# Tuning a minibinder against a bacterial haloacid dehalogenase

Target, a bacterial haloacid dehalogenase: MGVKALFFDMFGTILDWRTGVAHSVEKILKPLGYSLDWFEFADEWRSLYGPGMEEVRSGRTPYVSLDAVHRRMLDKVMARFEIRGLPDKVMEDINLSWHRLDVWPDVANALPRLHSKFLLAPVSNANISMIANVVRRNNISFDAVLGADIARDFKPKAIVYQASAEAFALEPEQCMLVSAASHNVDMKGAASAGLKVAAIERPDEHGAGKSSVTPKVPVDMLAKDLNDLANQLGV

Starting minibinder, 84 residues: DDDDDDDDEELEELAREIMRIFRKFMKKIFKEIVKEAKKETGDDDFDEEDEMEVKEEFNEIIDPLEERLENFLEEIIEEARRRR

The predicted pose of the binder on its target:
């Protein structure tokens, strides 16, 4: 039987997180007198993502939202950039940078096309409240927001993909992960959980032309963007 | 009093300098790790996502060490304050 739902990775796949975080942080910190490499700040913050989530995946701590993980990692990023003494309200506003992300240019046109045939949901490590803000910001829509908050665990743990399929009352093989071609851990995790996998090219995720467009793991489909994916899926 | 405040600021600045040295050294180690990884796989086969993954793994090791060093330095400062 064919695919009935598309599960979207978000950061890098749908969302230009690097540009969005860098610009949001700049907008808050530059008026306060800071002069930094804002993209380096974004990259450093992103680099602490895995360690923050591993506390949950390993069982050392109970599940907390990605917003809470980001907030804890922000303290470490601030220390690494020697920024001290910001009021908590400012730190919380900086943490909302992850809620202020724009979609890649193809997303707004492609999602309605895909929706004509498939159930659509984010299956990401982001909490539902973050995705809700991003969805409203970009005037896009999904049928549900699934992933880490539903499973109370983080990708690439199999339960994240499997609980998301169950939420739509589907078997894993009826669901297809859509992820950036460079996101090999996500694609491998989804395939191991029994999902189909579509890779889309996101060459600009880490700067213009800096991200690989060739998966290093087997995939069921490879598309240049979401419009190309829609074409290949017959919508 | 006034002398205690000056000593406290000097100790806090020393602690910040030690952490700065630690972070600078860790950055250098990471750059060498990436350089070696690129040699092992070839530059075209090691992209920015691979580097991010290595950095995440590196941070899993370094983050606890950084925290323990910070805590140790804070304990030294607290002990110095108690002796005054």
């Amino acid at each position: 039987m064919g695919v009935k739902a598309l599960f979207f990775d978000m950061f890098g796949t749908i969302l230009d997180w690097r540009t969005g975080v860098a610009h949001s942080v700049e907008k808050i910190l530059k008026p306060l007198g800071y002069s930094l490499d804002w993209f380096e700040f974004a990259d450093e913050w992103r680099s602490l993502y895995g360690p923050g989530m591993e506390e949950v995946r390993s069982g050392r701590t109970p599940y907390v939202s990605l917003d809470a993980v980001h907030r804890r990692m922000l303290d470490k990023v601030m220390a690494r950039f020697e920024i001290r003494g910001l009021p908590d309200k400012v730190m919380e506003d900086i943490n909302l940078s992850w809620h202020r992300l724009d979609v890649w240019p193809d997303v707004a046109n492609a999602l309605p096309r895909l929706h004509s045939k498939f159930l659509l949901a984010p299956v990401s490590n982001a909490n539902i409240s973050m995705i809700a803000n991003v969805v409203r910001r970009n005037n896009i829509s999904f049928d549900a927001v699934l992933g880490a908050d539903i499973a109370r665990d983080f990708k690439p743990k199999a339960i994240v993909y499997q609980a998301s399929a169950e939420a739509f009352a589907l078997e894993p093989e009826q669901c297809m992960l859509v992820s950036a071609a460079s996101h090999n851990v996500d694609m491998k995790g989804a395939a191991s959980a029994g999902l189909k996998v579509a890779a889309i090219e996101r060459p600009d995720e880490h700067g213009a032309g800096k991200s690989s467009v060739t998966p290093k793991v087997p995939v069921d489909m490879l598309a240049k963007d979401l419009n190309d994916l829609a074409n290949q899926l017959g919508v | 009093d006034d002398d205690d405040d000056d000593d406290d600021e000097e100790l806090e600045e020393l602690a910040r300098e030690i952490m700065r040295i630690f972070r600078k050294f860790m950055k250098k180690i990471f750059k060498e790790i990436v350089k070696e990884a690129k040699k092992e796989t070839g530059d075209d086969d090691f992209d920015e996502e691979d580097e991010m993954e290595v950095k995440e793994e590196f941070n899993e090791i370094i983050d606890p060490l950084e925290e323990r060093l910070e805590n140790f330095l804070e304990e030294i400062i607290e002990e110095a304050r108690r002796r005054r």

The site centred on the target's helical residues S47, L48 and P51, bordered by acidic E40, E44 and E54 and basic R46, K76 and R80. The binder's second helix lay across this surface, with its beginning and the preceding loop facing target loops around S182 and from E205 to K216. The first helix reached target E40 and the stretch from A79 to R84.

Every structure and binding outcome described here came from computational prediction, and none was measured.

## The second helix and the target loops

The first candidate combined E49Q+E56Q. Binder E49 rested against target S182, near the like charge of E205. Binder E56 formed a salt bridge with target R46, touched S47 and P51, and hydrogen-bonded to the G50 backbone. The pair scored above the starting design and became the current lead.

Q49 added contact with target H183 and a hydrogen bond to H206, while Q56 bonded to the backbone of target R46. Glutamine has glutamate's reach but is neutral and can donate hydrogen bonds, which may have suited an acidic binder approaching acidic patches. Neither mutation was tested alone.

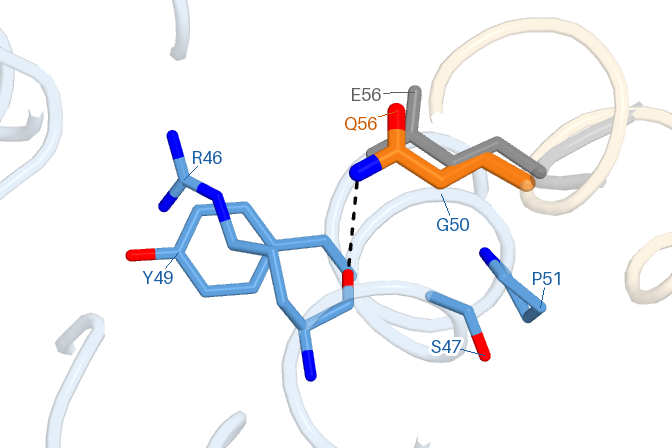
E56Q beside target R46, S47, G50 and P51, with the old side chain gray, the new one orange and target residues blue. Throughout, dashed lines are the polar contacts of just the one model drawn; the description keeps to bonds found in a majority of the models.

E51R reversed the charge of a second-helix residue that had no persistent contact with the target. The result was a better predicted binder and was carried forward. R51 made no lasting contact either, so the contacts did not explain the gain, although reducing the binder's negative charge may have mattered.

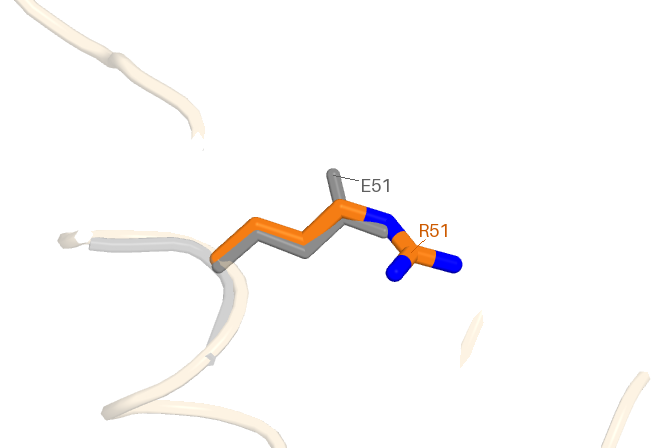
E51R, with no target residue near enough to be drawn.

In E48G+E67D, the mutations lay far apart on the second helix. Binder E48 leaned on target H206 and K210 and shared a backbone hydrogen bond with the latter, while binder E67 paired with target R72 and K76. By the model, this candidate was more likely to bind, and it became the current lead.

G48 retained just the backbone bond, and D67 just the bridge to target K76. Binder K27 gained a salt bridge to target E40, while binder N59 and E60 lost touch with target P51 and E54, respectively. Removing an acid at the start of the helix may have helped, but the contacts offered no clear explanation.

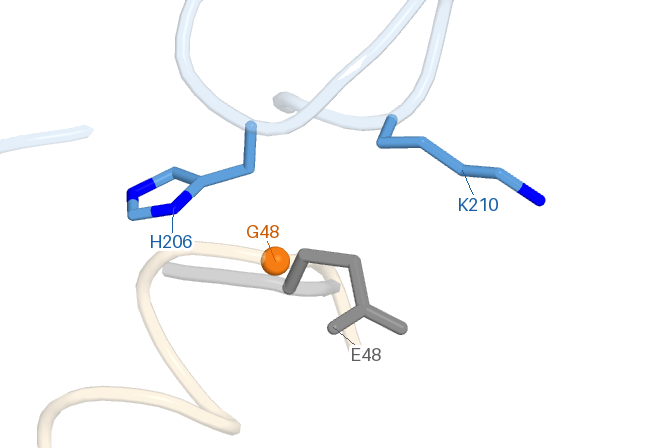
E48G with target H206 and K210.

## The binder loop and the surface around target S47

D47Y+N59W introduced aromatic side chains. Binder D47, in the loop, lay against target S211 and S212 and bonded to the S212 backbone. Binder N59 touched target L48 and hydrogen-bonded to R80 and to both the side chain and backbone of S47. The candidate scored far below the current lead and was dropped.

Y47 shifted to target K210 and S211, and W59 covered target L48, P51 and R80, but neither kept its hydrogen bonds. The bridge from binder K27 to target E40 also disappeared, though binder E60 gained one to target R57. Added bulk apparently could not replace the polar contacts.

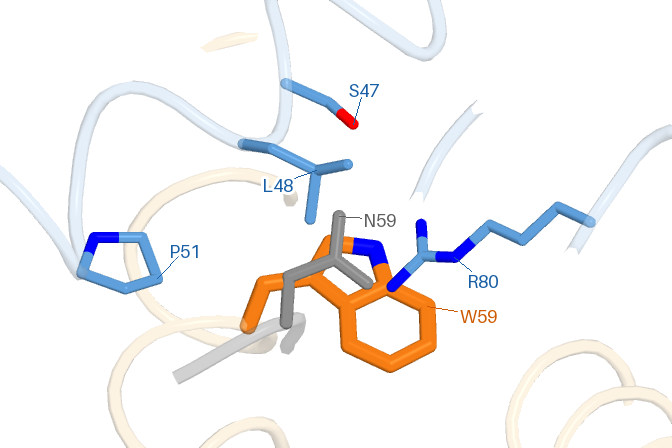
N59W among target S47, L48, P51 and R80.

D3P+I62V altered binder D3, which had no regular target partner, and I62, which only grazed target R80. Predicted binding was essentially unchanged, and the current lead stayed. P3 remained out of contact and V62 still brushed target R80, consistent with both positions being peripheral.

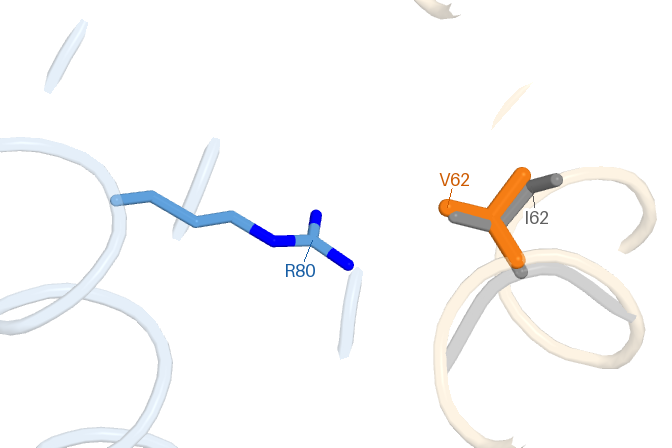
I62V next to target R80.

Q49S+Q56L replaced the glutamines introduced earlier. Binder Q49 contacted target S182 and H183 and bonded to H206, while binder Q56 touched target S47 and bonded to the R46 backbone. This was a poorer predicted binder and was not kept.

S49 turned to target K210, S211 and S212, and L56 kept only the contact with target S47. Backbone hydrogen bonds were also lost between binder D45 and target K216 and between binder N59 and target S47. Serine probably lacked the reach for the histidines, and a leucine side chain cannot hydrogen-bond.

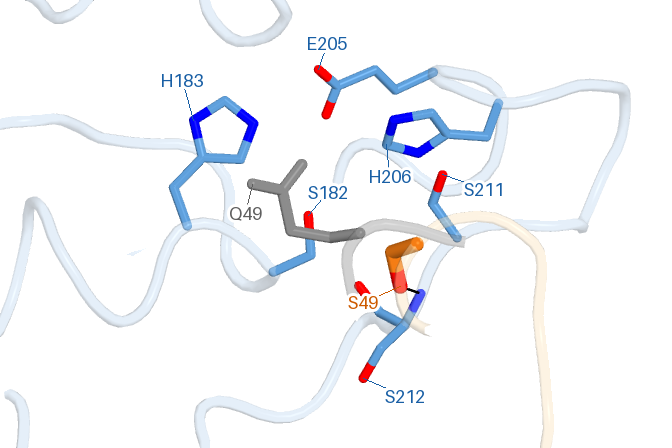
Q49S with target S182, H183, H206, S211 and S212.

Q56H+N59K changed binder Q56, the partner of the target R46 backbone, together with binder N59, the partner of target S47 and R80. The model rated it far less likely to bind, and it was discarded. The binder could not be placed reliably, so no new contacts could be read. A lysine near target R80 might have been repelled, but the histidine could also have been responsible.

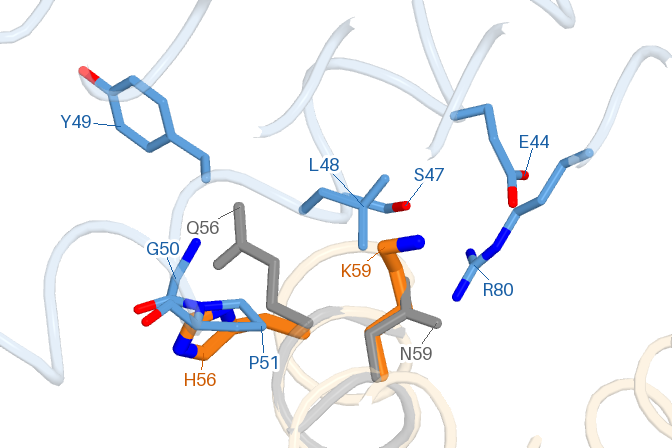
Q56H+N59K laid onto the earlier design's pose, near target S47, L48, P51 and R80.

D47Q+K55Y involved the binder's loop aspartate, bonded to the target S212 backbone, and binder K55, which bridged to target E44 and touched S47. It scored below the current lead and was set aside.

Q47 merely rested on target K210. Y55 lay against target E44 and S47 and hydrogen-bonded to E44, which also gained a salt bridge from binder K27. The lost loop bond was a plausible cost, though this pair alone could not establish that.

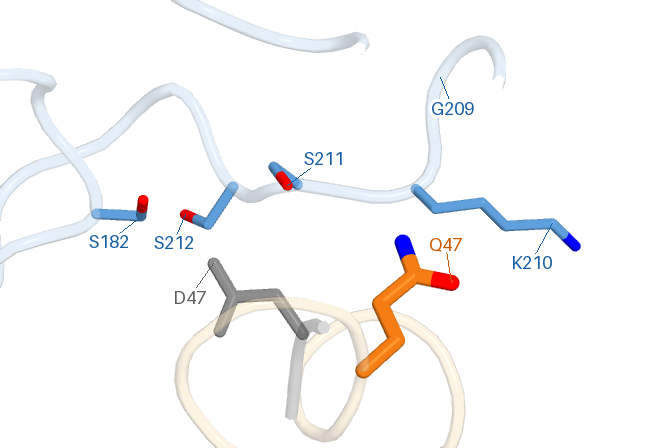
D47Q beside target S182 and the loop from G209 to S212.

## The face spanning target P51, K76 and R80

E60L put a hydrophobic side chain where binder E60 met target P51. It scored about level with the current lead and was not adopted. L60 touched target P51 and E54, so the extra contact seemed to count for little.

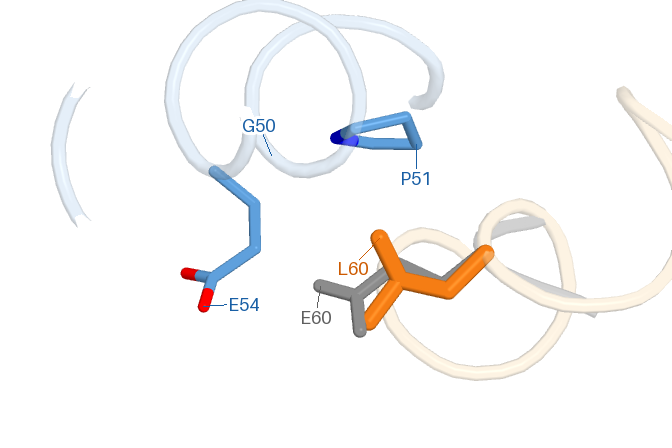
E60L with target G50, P51 and E54.

N59L+D67E exchanged the binder amide bonded to target S47 and R80 for leucine, and lengthened the acid paired with target K76. It was a far poorer predicted binder, leaving the current lead in place.

L59 sat on target S47 and L48 without hydrogen bonds, and E67 hardly reached target K76, although binder D63 gained a bridge to target R80. Since earlier leads had tolerated E67, the loss of polar bonding at position 59 was the likelier cause.

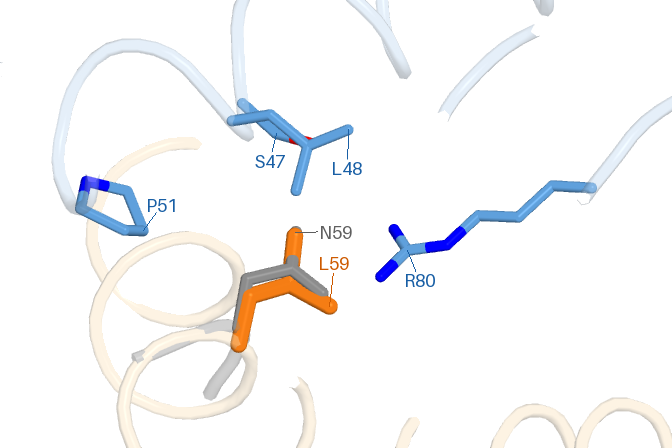
N59L among target S47, L48, P51 and R80.

N59Q+D63V lengthened that same amide, the partner of target S47 and R80, and replaced binder D63, which formed a salt bridge with target K76. The candidate scored above the current lead and took its place.

Q59 gave up the bond to the target S47 backbone but kept those to the S47 and R80 side chains, and it fitted against S47, L48 and P51. V63 only skimmed target L48, K76 and R80, and binder E60 regained contact with target E54. Glutamine may have combined hydrogen bonding with broader packing, though its share could not be separated from valine's.

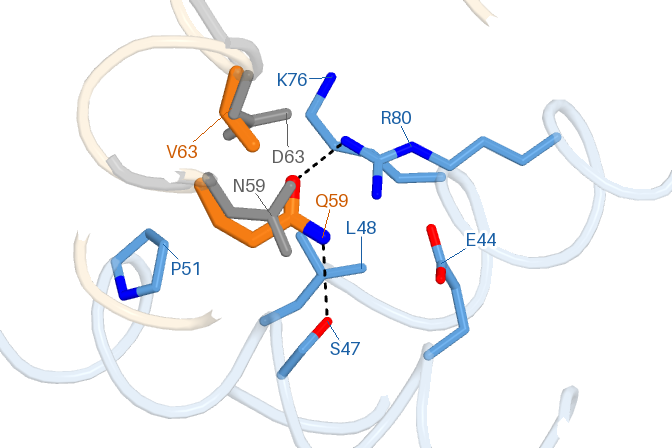
N59Q+D63V with target S47, L48, P51, K76 and R80.

## Both helices and the charged rim

K27I+E66L made two charged positions hydrophobic. Binder K27 now had only a glancing contact with target E40, whereas binder E66 formed a salt bridge with target R80. By the model, this candidate was far less likely to bind, and it was rejected. No dependable arrangement of the complex emerged. Losing the bridge was a reasonable suspect, but an effect of K27I could not be excluded.

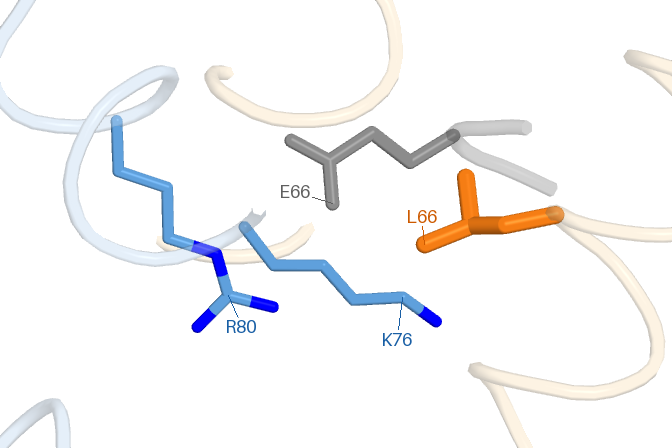
E66L near target K76 and R80.

K55Y+E60L replaced binder K55, paired with target E44, and binder E60, which lay against target P51 and the like-charged E54. Predicted binding stayed about the same, and neither mutation was kept. Y55 hydrogen-bonded to target E44 and touched S47, while L60 kept its predecessor's packing. Removing the apparent repulsion brought no evident benefit.

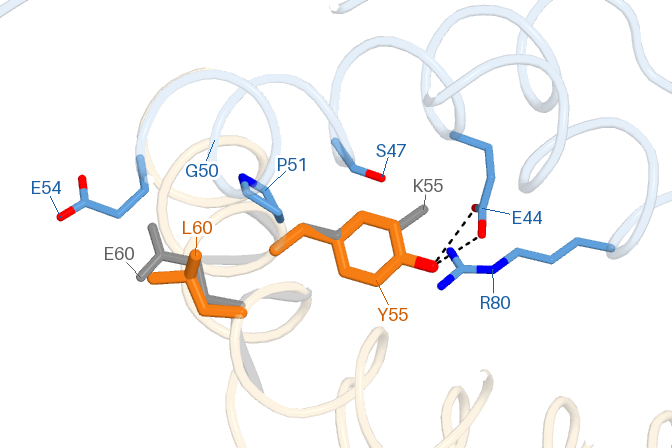
K55Y+E60L with target E44, S47, P51 and E54.

R16S+M52E changed a residue on each helix. Binder R16 sat against the similarly positive target R84, and binder M52 nestled among target D43, R46, S47 and H206. The pair scored far below the current lead and was dropped.

S16 had no stable contact. E52 bridged to target R46 and bonded to H206, but lay near the negative E205. Meanwhile, binder Q49 lost its bond to target H206 and its contact with H183, and binder D45 lost its bond to target K216. A charge in place of methionine's flexible, nonpolar chain probably disturbed this region, though R16S may have contributed.

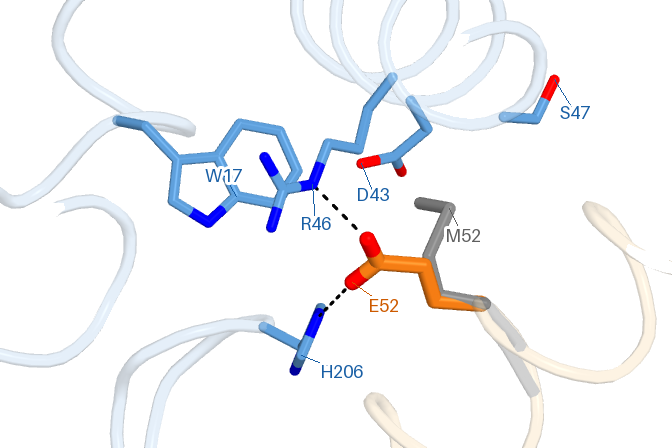
M52E among target W17, D43, R46, S47 and H206.

E60L+E74N altered the binder glutamate beside target P51 and E54 along with another that had no consistent partner. It was a comparable predicted binder, so the current lead remained. L60 again touched both target residues and N74 found no partner, supporting the view that position 60 accepted either side chain.

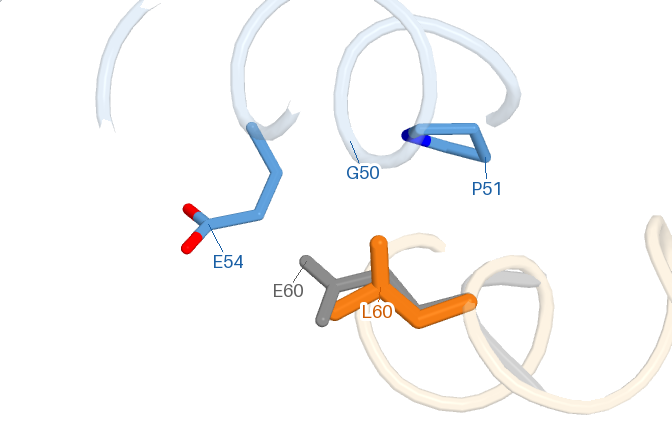
E60L beside target G50, P51 and E54.

K55Y was also tried alone, replacing the binder lysine that bridged to target E44 and touched S47. It scored on a par with the current lead and was not retained. Tyrosine's packing and its hydrogen bond to target E44 apparently made up for the salt bridge. This pointed to D47Q as the liability in D47Q+K55Y, although that pair had been built on an earlier lead.

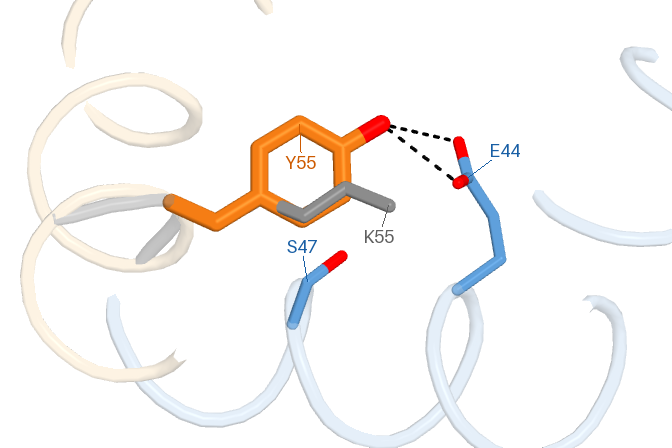
K55Y with target E44 and S47.

R16E+K55H reversed the binder charge facing target R84 and replaced the lysine paired with target E44. The model found it about as likely to bind, and the current lead was unchanged. E16 formed a salt bridge with target R84, H55 kept only the contact with target S47, and binder R23 settled against target A79. A gain and a loss may have cancelled, or both may have been small.

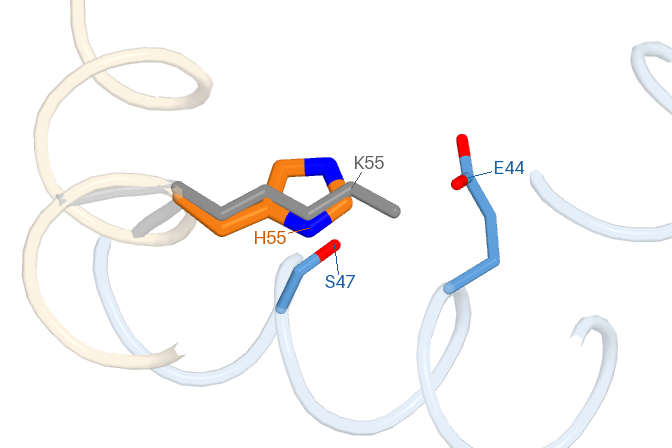
K55H beside target E44 and S47.

E17K+R23N lay on the first helix. Binder E17 had no sustained contact, while binder R23 bonded to the target A79 backbone and leaned on the like-charged R80. The candidate scored much like the current lead and was not taken forward. K17 stayed out of contact and N23 scarcely met target R80, so relief of repulsion may have offset the lost bond.

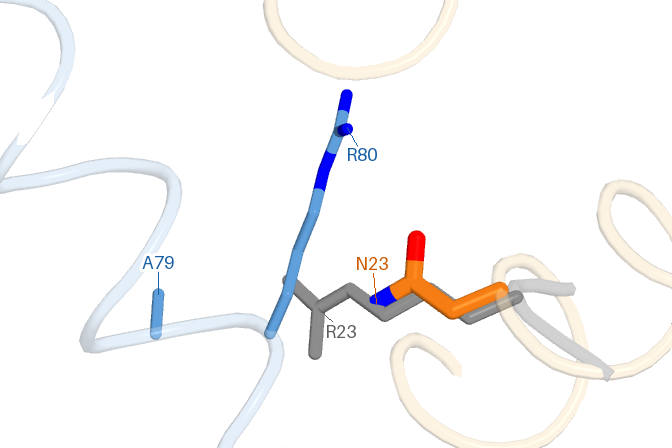
R23N near target A79 and R80.

## The whole interface

The best design overall was: DDDDDDDDEELEELAREIMRIFRKFMKKIFKEIVKEAKKETGDDDFDGQDRMEVKQEFQEIIVPLEDRLENFLEEIIEEARRRR

It carried E48G+E49Q+E51R+E56Q+N59Q+D63V+E67D and was a far better predicted binder than the starting design, with a confidently modelled interface.

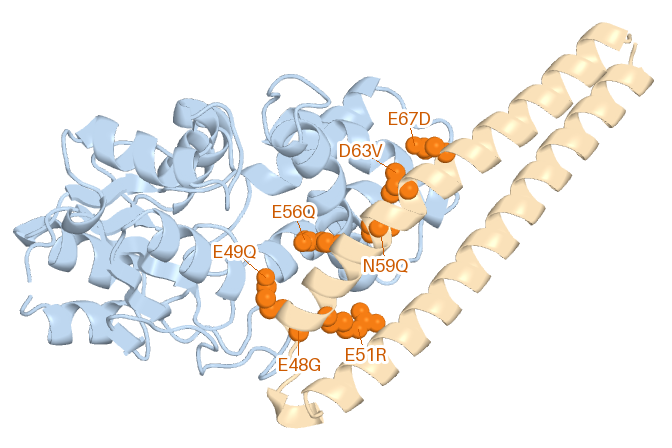
The whole final complex, with the target pale blue, the binder pale orange and side chains that differ from the start as orange spheres.

Against this target, the predictions favored neutral side chains along the centre of the binder's second helix. Glutamines suited position 49 by target H183 and H206, position 56 by the target R46 backbone, and position 59 between target S47 and R80, with methionine packed at binder position 52. Around them, the preferred design kept binder D47 against the target S212 backbone, glycine at 48, and acids at 50, 66 and 67 facing target K216, R80 and K76, respectively. Binder positions 16, 23, 55 and 60 tolerated some substitutions without predicted gain.

The predictions argued against aromatic, aliphatic or positive replacements at binder position 59, an acid at 52, a hydrophobic residue at 66, and giving up D47, Q49 or Q56. Each of those warnings was inferred from paired mutations. Together they favored preserving well-placed hydrogen bonds over adding hydrophobic bulk.